Target, a hydrogenase maturation protease from Alphaproteobacteria: MLLIGYGNPGRGDDGLGPAFSETMAAKGLPSWEIDTDYQLVAEHAFDVSQHDLVVFADAEIGASVPYSFREIKPGAQEVLGSHSLVPETVLALCQTLYGAEPRAYVLGISGKDFGEVKEGLSAEAQANLAEAEGFFLDWAGKLSACTA

Starting antibody Fv: VH: EVKLHQSGAELVNPGASVKISCKAPGYPYTFYDIEWVKQRPGHGLEWIGEIDISDGETNYNEKFKDKATFTADTSSNTAYMQLSSLTSDDSAVYYCAKSSIRYWGQGTTVTVSS VL: DIELTQSPSSMYASLGERVTITCKASQDINGYLNWFQQKPGKSPKTLIYHADYLKDGVPSRFSGSGSGQDYSLIISSLEFEDMGIYYCLQTFQYPWTFGGGTKLELK

Computed backbone of the complex, before any changes:
């Protein structure tokens, strides 16, 4: 399984994705490869193609508090010179370039403070992050129990 | 700030059935599992099983498979546990919980009279 | 089924004392262990989840540690309101199972 947390830690709550994936990496989850990046790029399609299941974690404005979690499908392929992709586009590239169809999910962590150049998460974002971390650990644990 | 509200105490006859409700009011959360736990007076805790409110999928502890039946109403975010063929051994406090037992209901006392 | 063995089954401790309660699993549970406190006449309250995550609203004097089969709940400086029964729970494998509990009383 692959986890990709992405966002800009230097932009307040846009650091939620990296904060999430770094915490999960420190936990040492067996069977999970965990990547932390500033943004999604076309090269991620290869990494995604090497796994049966992928979770994309990022900050979301206006998302359900404390977080949202949903299965996604490949989106319309519209990438031309892309510098920042959405998860659905990475999946479309994964399917087109490598013929792989992993199950994919987005974990959107609710945040507010994106517009300022500052490091660190707001108090509200830290609380939402903790709830998302608890959820993911529970969900990932149940996946392992079901795959036996 | 997550609050689980269970139905009130029950006094029931041996051989009867009882249905306990567990409602998760408030903000819509992305977790869908409700767990059920039994605590007998002066005894420890036993996991009965769980139900996913979103699709009705269940996992039962084998010990309770023929005793407990889980159902759910997705529109009201409410889970139910029915206990059947009640005996004195079923007299206990029953808890609902969610998020892998990180949030607890207030408990429902079931007393089976002789 | 995974058996959880808590130690001690009961204990007395003084205010301000450091208290350690242990939970040993019969197999590796990869950190899928929760800690609860139950006071007389009340629902259990979750303190720690996934071995070492402090649940929001729980005092910072509580901490959890451990991996594999061996886990601990630590109260750095015991307070009056910490009296009660402490339970561990594993969520690694169905059926989920609780430890037998540890009764903590003040001297």
């Amino acid at each position: 399984m692959l986890l990709i947390g992405y966002g800009n830690p230097g932009r307040g709550d846009d650091g939620l994705g990296p904060a999430f994936s770094e915490t999960m990496a420190a936990k040492g989850l067996p069977s999970w490869e965990i990547d932390t990046d500033y943004q999604l790029v076309a090269e991620h399609a290869f990494d995604v193609s090497q796994h049966d299941l992928v979770v994309f974690a990022d900050a979301e404005i206006g998302a359900s508090v404390p977080y949202s979690f949903r299965e996604i499908k490949p989106g319309a392929q519209e990438v031309l010179g892309s510098h920042s992709l959405v998860p659905e586009t990475v999946l479309a590239l994964c399917q087109t370039l490598y013929g792989a169809e992993p199950r994919a999910y987005v974990l959107g962590i609710s945040g507010k403070d994106f517009g300022e150049v500052k490091e660190g998460l707001s108090a509200e974002a830290q609380a939402n992050l903790a709830e998302a971390e608890g959820f993911f650990l529970d969900w990932a644990g149940k996946l392992s129990a079901c795959t036996a | 700030e997550v609050k689980l509200h269970q139905s009130g105490a029950e006094l029931v006859n041996p051989g009867a059935s009882v249905k306990i409700s567990c409602k998760a009011p408030g903000y819509p959360y992305t977790f869908y599992d409700i767990e059920w736990v039994k605590q007998r007076p002066g005894h420890g805790l036993e996991w009965i099983g769980e139900i996913d409110i979103s699709d009705g999928e269940t996992n039962y502890n084998e010990k309770f498979k023929d005793k407990a039946t889980f159902t759910a109403d997705t529109s009201s975010n409410t889970a139910y546990m029915q206990l059947s063929s009640l005996t004195s051994d079923d007299s206990a406090v029953y808890y609902c919980a969610k998020s892998s037992i990180r949030y607890w209901g207030q408990g429902t006392t079931v007393t089976v009279s002789s | 089924d995974i058996e959880l063995t808590q130690s001690p089954s009961s204990m007395y401790a003084s205010l301000g004392e450091r208290v350690t309660i242990t939970c040993k699993a019969s197999q590796d549970i990869n950190g899928y262990l929760n800690w609860f406190q139950q006071k007389p006449g009340k629902s259990p309250k979750t303190l720690i989840y996934h071995a070492d995550y402090l649940k929001d609203g729980v005092p910072s004097r509580f901490s959890g540690s451990g991996s594999g089969q061996d886990y601990s709940l630590i109260i750095s400086s015991l307070e009056f309101e910490d009296m009660g029964i402490y339970y561990c729970l594993q969520t690694f494998q169905y059926p989920w199972t609780f430890g037998g509990g540890t009764k903590l009383e003040l001297k």

The site centers on the target helix carrying L137, D138 and K142, with K27 on another helix and Y67 on a strand. Antibody residues are marked heavy or light, numbered sequentially along each chain; all others belong to the target. Every structure and binding effect here is predicted, not measured. Each design is built on and compared with the reference, the best so far, initially the starting antibody.

## Design 1

Does heavy Y27S + heavy S99P + light N30S improve binding?

Result: No, predicted binding is worse. The original residues only graze V65, D138 and P30, respectively, and the variant cannot be placed reliably. Proline may distort CDR-H3, but no substitution can be singled out.

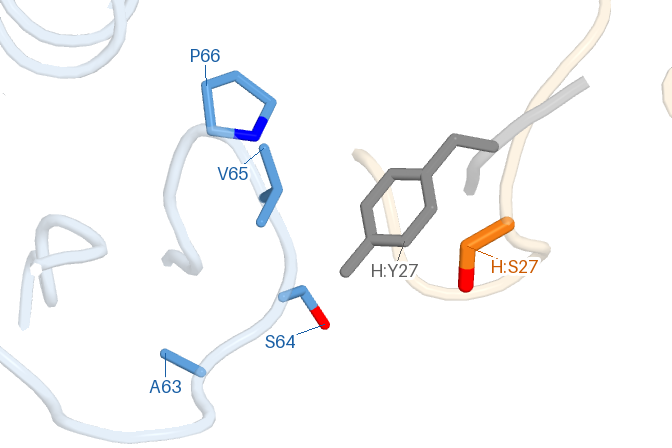
Heavy Y27S overlaid on the reference pose near V65 and P66, with the old side chain gray, the new orange and target residues blue. Dashes in these pictures mark polar contacts in a single prediction; a bond that most other predictions lack is treated as absent in the text.

## Design 2

Should we worry that light Y53R might harm binding?

Result: Yes, binding is predicted to worsen. This CDR-L2 tyrosine rests against K27, E133 and L137, whereas the arginine variant finds no dependable pose. A positive charge probably sits poorly between a lysine and a leucine.

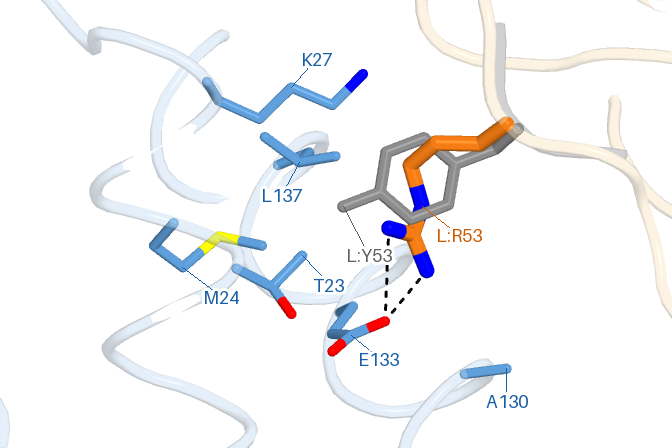
Light Y53R near K27, E133 and L137.

## Design 3

Would light Y53F bind less well than the reference?

Result: No, it is expected to bind better and becomes the reference. The ring keeps K27 and L137 and trades E133 for T23. Heavy F31 gains contact with F135, while light Y49 loses its hydrogen bond to the A130 backbone. Removing the hydroxyl plausibly suits the nonpolar surface of L137 and the stem of K27.

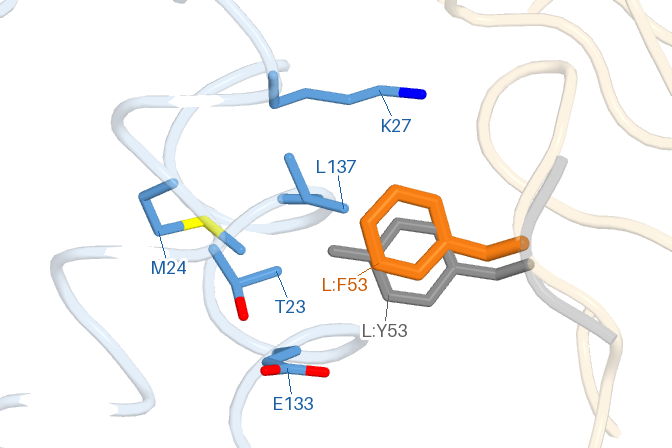
Light Y53F near T23, K27 and L137.

## Design 4

Does heavy D33S + heavy E50P + heavy S100G strengthen binding?

Result: No, computed binding is weaker. Heavy D33 and E50 both form salt bridges with K142; serine offers only a hydrogen bond, and proline no lasting contact. Glycine largely withdraws from D138. Gains elsewhere, including a heavy R102 salt bridge with E131, do not compensate. Lost charge pairing is a likely cause, though not isolated.

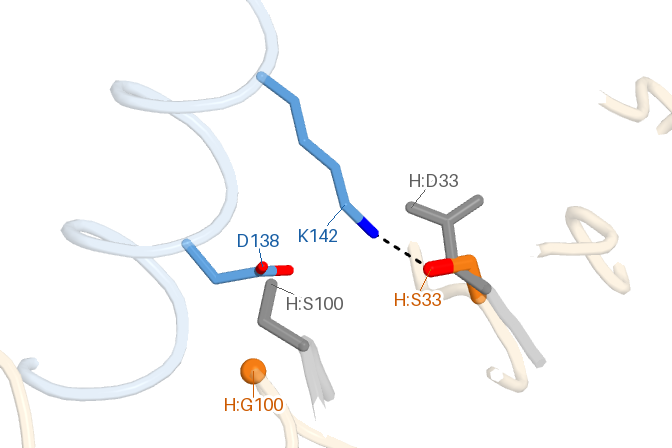
Heavy S100G and D33S near D138 and K142.

## Design 5

Is heavy S100K cause for concern?

Result: Yes, binding is predicted to be far worse. The CDR-H3 serine fits against D138, and with lysine no convincing complex emerges. Although lysine could pair with aspartate, it may be too long here, and K142 could repel it.

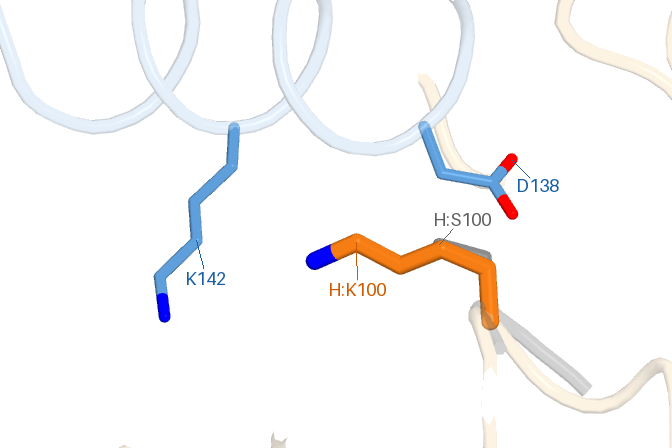
Heavy S100K near D138 and K142.

## Design 6

Would heavy R102K weaken binding?

Result: No, modelled binding is about the same, so the reference stands. Lysine preserves this CDR-H3 position's salt bridge with D138 but gives up contact with G134. The charge appears to matter more than arginine's shape.

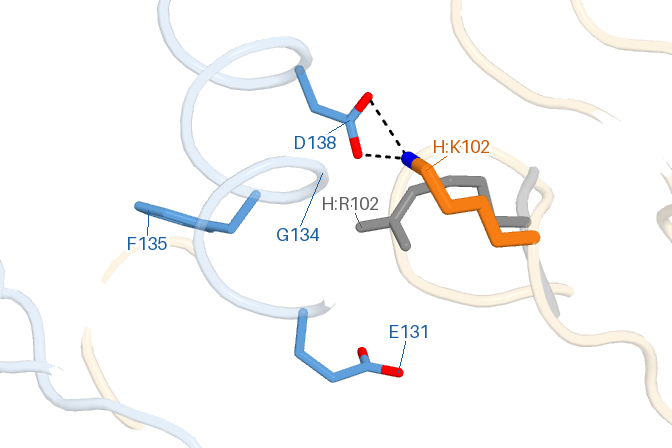
Heavy R102K near G134 and D138.

## Design 7

Does heavy F31L + light D52S + light F53M improve binding?

Result: No, the predicted effect is roughly neutral, and none is kept. Heavy F31 touches F69, Y105, F135 and W139, while leucine retains only F135. Serine turns the K27 salt bridge into a hydrogen bond. Methionine keeps the ring's partners and adds E133, suggesting that a flexible nonpolar side chain can serve. The heavy E50 salt bridge with K142 also disappears, so gains and losses may be cancelling.

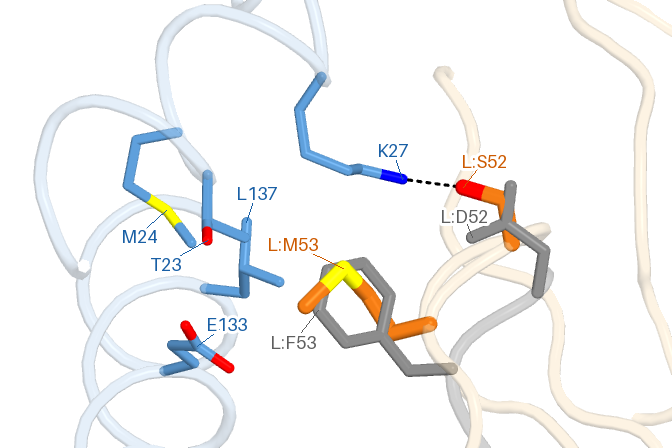
Light F53M and D52S near T23, K27, E133 and L137.

## Design 8

Might light F92Y damage binding?

Result: No, it seems to leave predicted binding alone and is not adopted. Either ring only brushes A145 from CDR-L3, so the hydroxyl probably has little to engage. Light Y49 regains its hydrogen bond to A130, while light Y94 loses contact with A145.

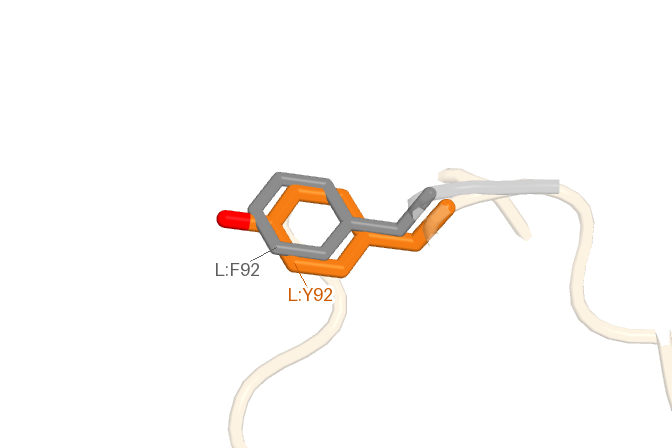
Light F92Y, with no target residue close enough to draw.

## Design 9

Would heavy F31G bind less well than the reference?

Result: No, it is expected to bind about as well, and the reference stays. Glycine gives up the CDR-H1 ring's contacts with F69, Y105, F135 and W139, while heavy Y103 gains packing against E131. The contacts do not explain this tolerance, but they warn that a well-surrounded residue need not be essential.

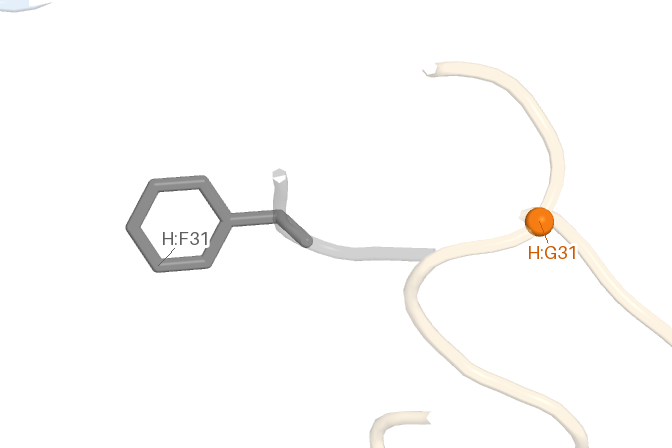
Heavy F31G, with the old binder overlaid on the new pose and no target residue close enough to draw.

## Design 10

Does light N30D help binding?

Result: No, the computed effect is about neutral, and it is not kept. The CDR-L1 asparagine only skims P30, and aspartate makes no persistent contact. The new charge apparently finds no partner at this edge.

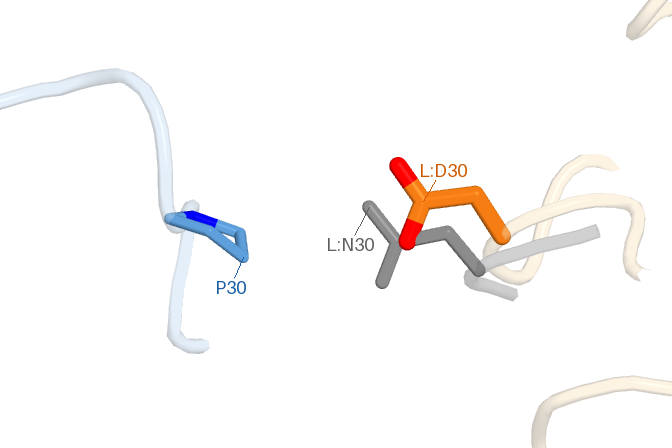
Light N30D near P30.

## Design 11

Should we fear that light K55M will hurt binding?

Result: No, it is predicted to enhance binding and becomes the reference. Neither residue at this CDR-L2 position touches the target consistently, so contacts offer no explanation. An indirect effect on loop shape or overall charge is possible.

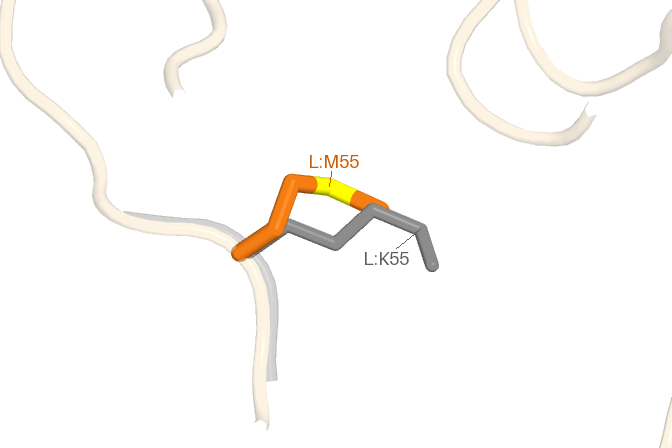
Light K55M, with no target residue close enough to draw.

## Design 12

Would heavy T30V + heavy Y32N + light N30S + light Q93K bind less well?

Result: No, modelled binding improves, and all four enter the reference. Light S30 settles against P30, which asparagine only grazed. Heavy position 30 still just brushes F69, and the other two stay clear of the target. Heavy F31 exchanges F69 for D138 and K142, and heavy D33 packs against K142, while heavy Y103 and light Y32 lose hydrogen bonds. Closer packing may explain the gain, but the credit cannot be divided.

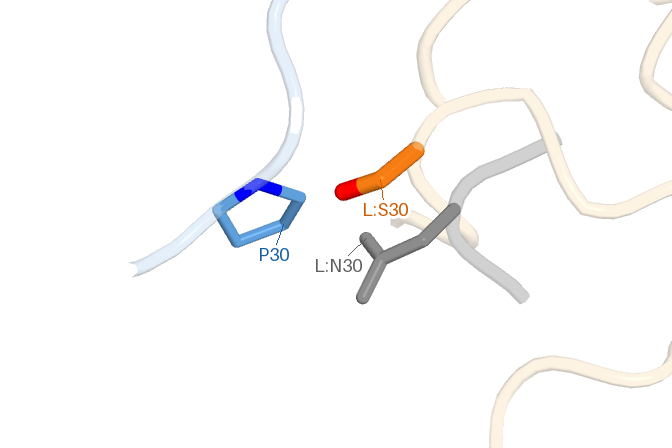
Light N30S near P30.

## Design 13

Does heavy F31Y + heavy S99V + heavy R102L + light Y94W improve binding?

Result: No, predicted binding is far worse, with no trustworthy pose. In the reference, heavy F31 lies against F135, D138, W139 and K142, heavy S99 grazes D138, and light Y94 meets A145; all three become bulkier. Leucine also cannot form heavy R102's salt bridge with D138. Crowding or lost charge could each be responsible.

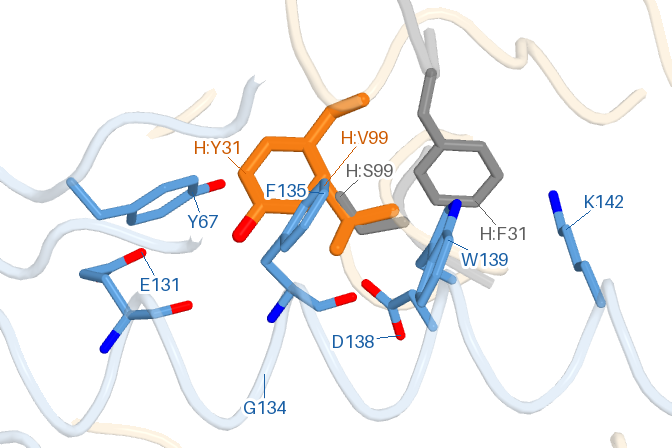
Heavy F31Y and S99V overlaid on the reference pose near F135, D138, W139 and K142.

## Design 14

Could heavy E50D + heavy S54N + light Y32F undermine binding?

Result: No, binding is expected to improve, making this the reference. The shorter acid in CDR-H2 keeps the K142 salt bridge, and heavy position 54 remains out of contact. Phenylalanine in CDR-L1 covers L29 and G141 as tyrosine did. Heavy Y29, heavy V30 and light Y94 gain packing against S68, F69 and K142, respectively. The fit may be snugger, though no single substitution is shown to cause it.

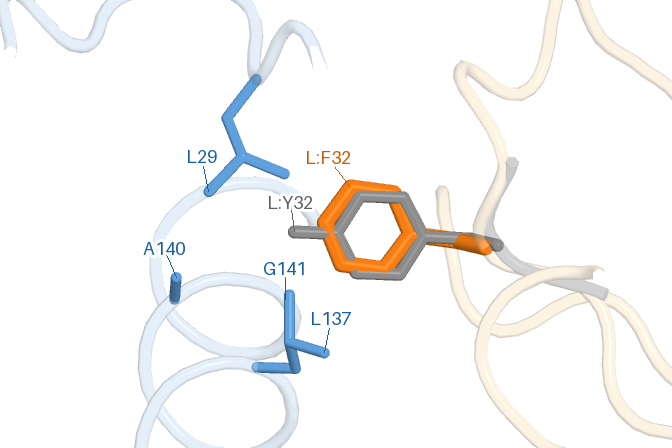
Light Y32F near L29 and G141.

## Design 15

Would heavy V30G + light S30N + light F53Y + light K93Q bind less well?

Result: Yes, far less well in the prediction, so the reference is unchanged. Glycine nearly loses F69, heavy F31 loses F135 and D138, and light Y94 leaves K142. Light Q93 touches A148 as lysine did. New hydrogen bonds, from light N30 to the G28 backbone and light Y53 to E133, do not compensate. This agrees with the earlier preference for phenylalanine at light 53, although any of the four may contribute.

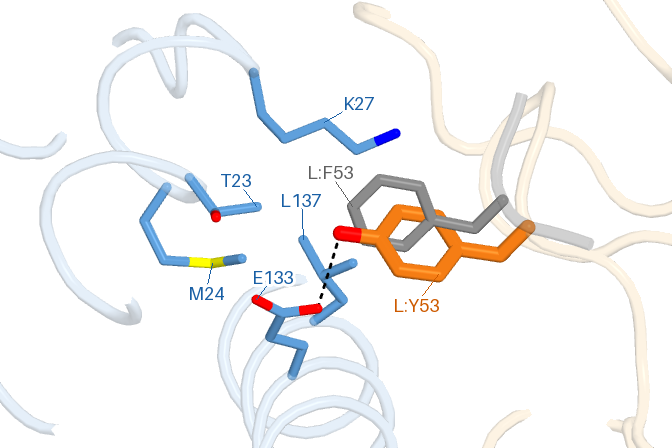
Light F53Y near K27, E133 and L137.

## What the target wants

The best overall is design 14, predicted to bind far better than the start: VH: EVKLHQSGAELVNPGASVKISCKAPGYPYVFNDIEWVKQRPGHGLEWIGDIDINDGETNYNEKFKDKATFTADTSSNTAYMQLSSLTSDDSAVYYCAKSSIRYWGQGTTVTVSS VL: DIELTQSPSSMYASLGERVTITCKASQDISGFLNWFQQKPGKSPKTLIYHADFLMDGVPSRFSGSGSGQDYSLIISSLEFEDMGIYYCLQTFKYPWTFGGGTKLELK

It carries heavy T30V + Y32N + E50D + S54N and light N30S + Y32F + Y53F + K55M + Q93K, and its interface is modelled with confidence.

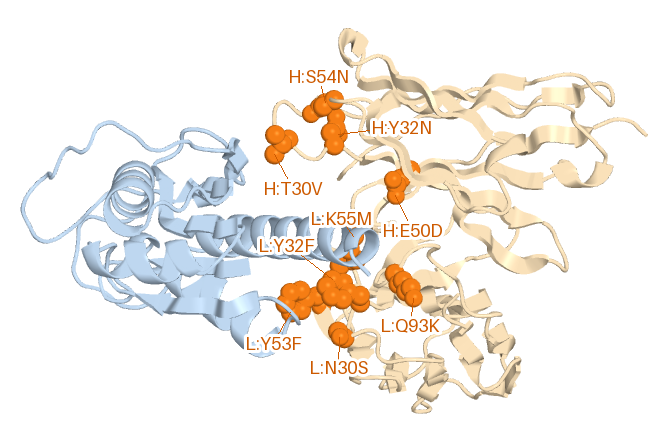
The final complex, with the target pale blue, the binder pale orange and side chains that differ from the start as orange spheres.

The predictions favor matching the charges on the central helix. K142 pairs with acids at heavy 33, 35 and 50, none tested alone, and is flanked by light Y94 and W96. D138 suits arginine or lysine at heavy 102, with a small serine at heavy 100.

Around K27 and L137, they favor a nonpolar residue at light 53, with phenylalanine the best supported, alongside the polar contacts of light H50 and D52 to K27. Methionine at light 55 helps without touching the target. Heavy V30 against F69, light S30 against P30 and light F32 against L29 and G141 extend the packing, though each arrived in a group. Heavy F31 appears dispensable in the setting tested.

The predictions argue against lysine at heavy 100 and arginine at light 53 and, less directly, against removing the charged partners of K142 or D138. Extra hydrogen bonds seem a poor trade for lost packing.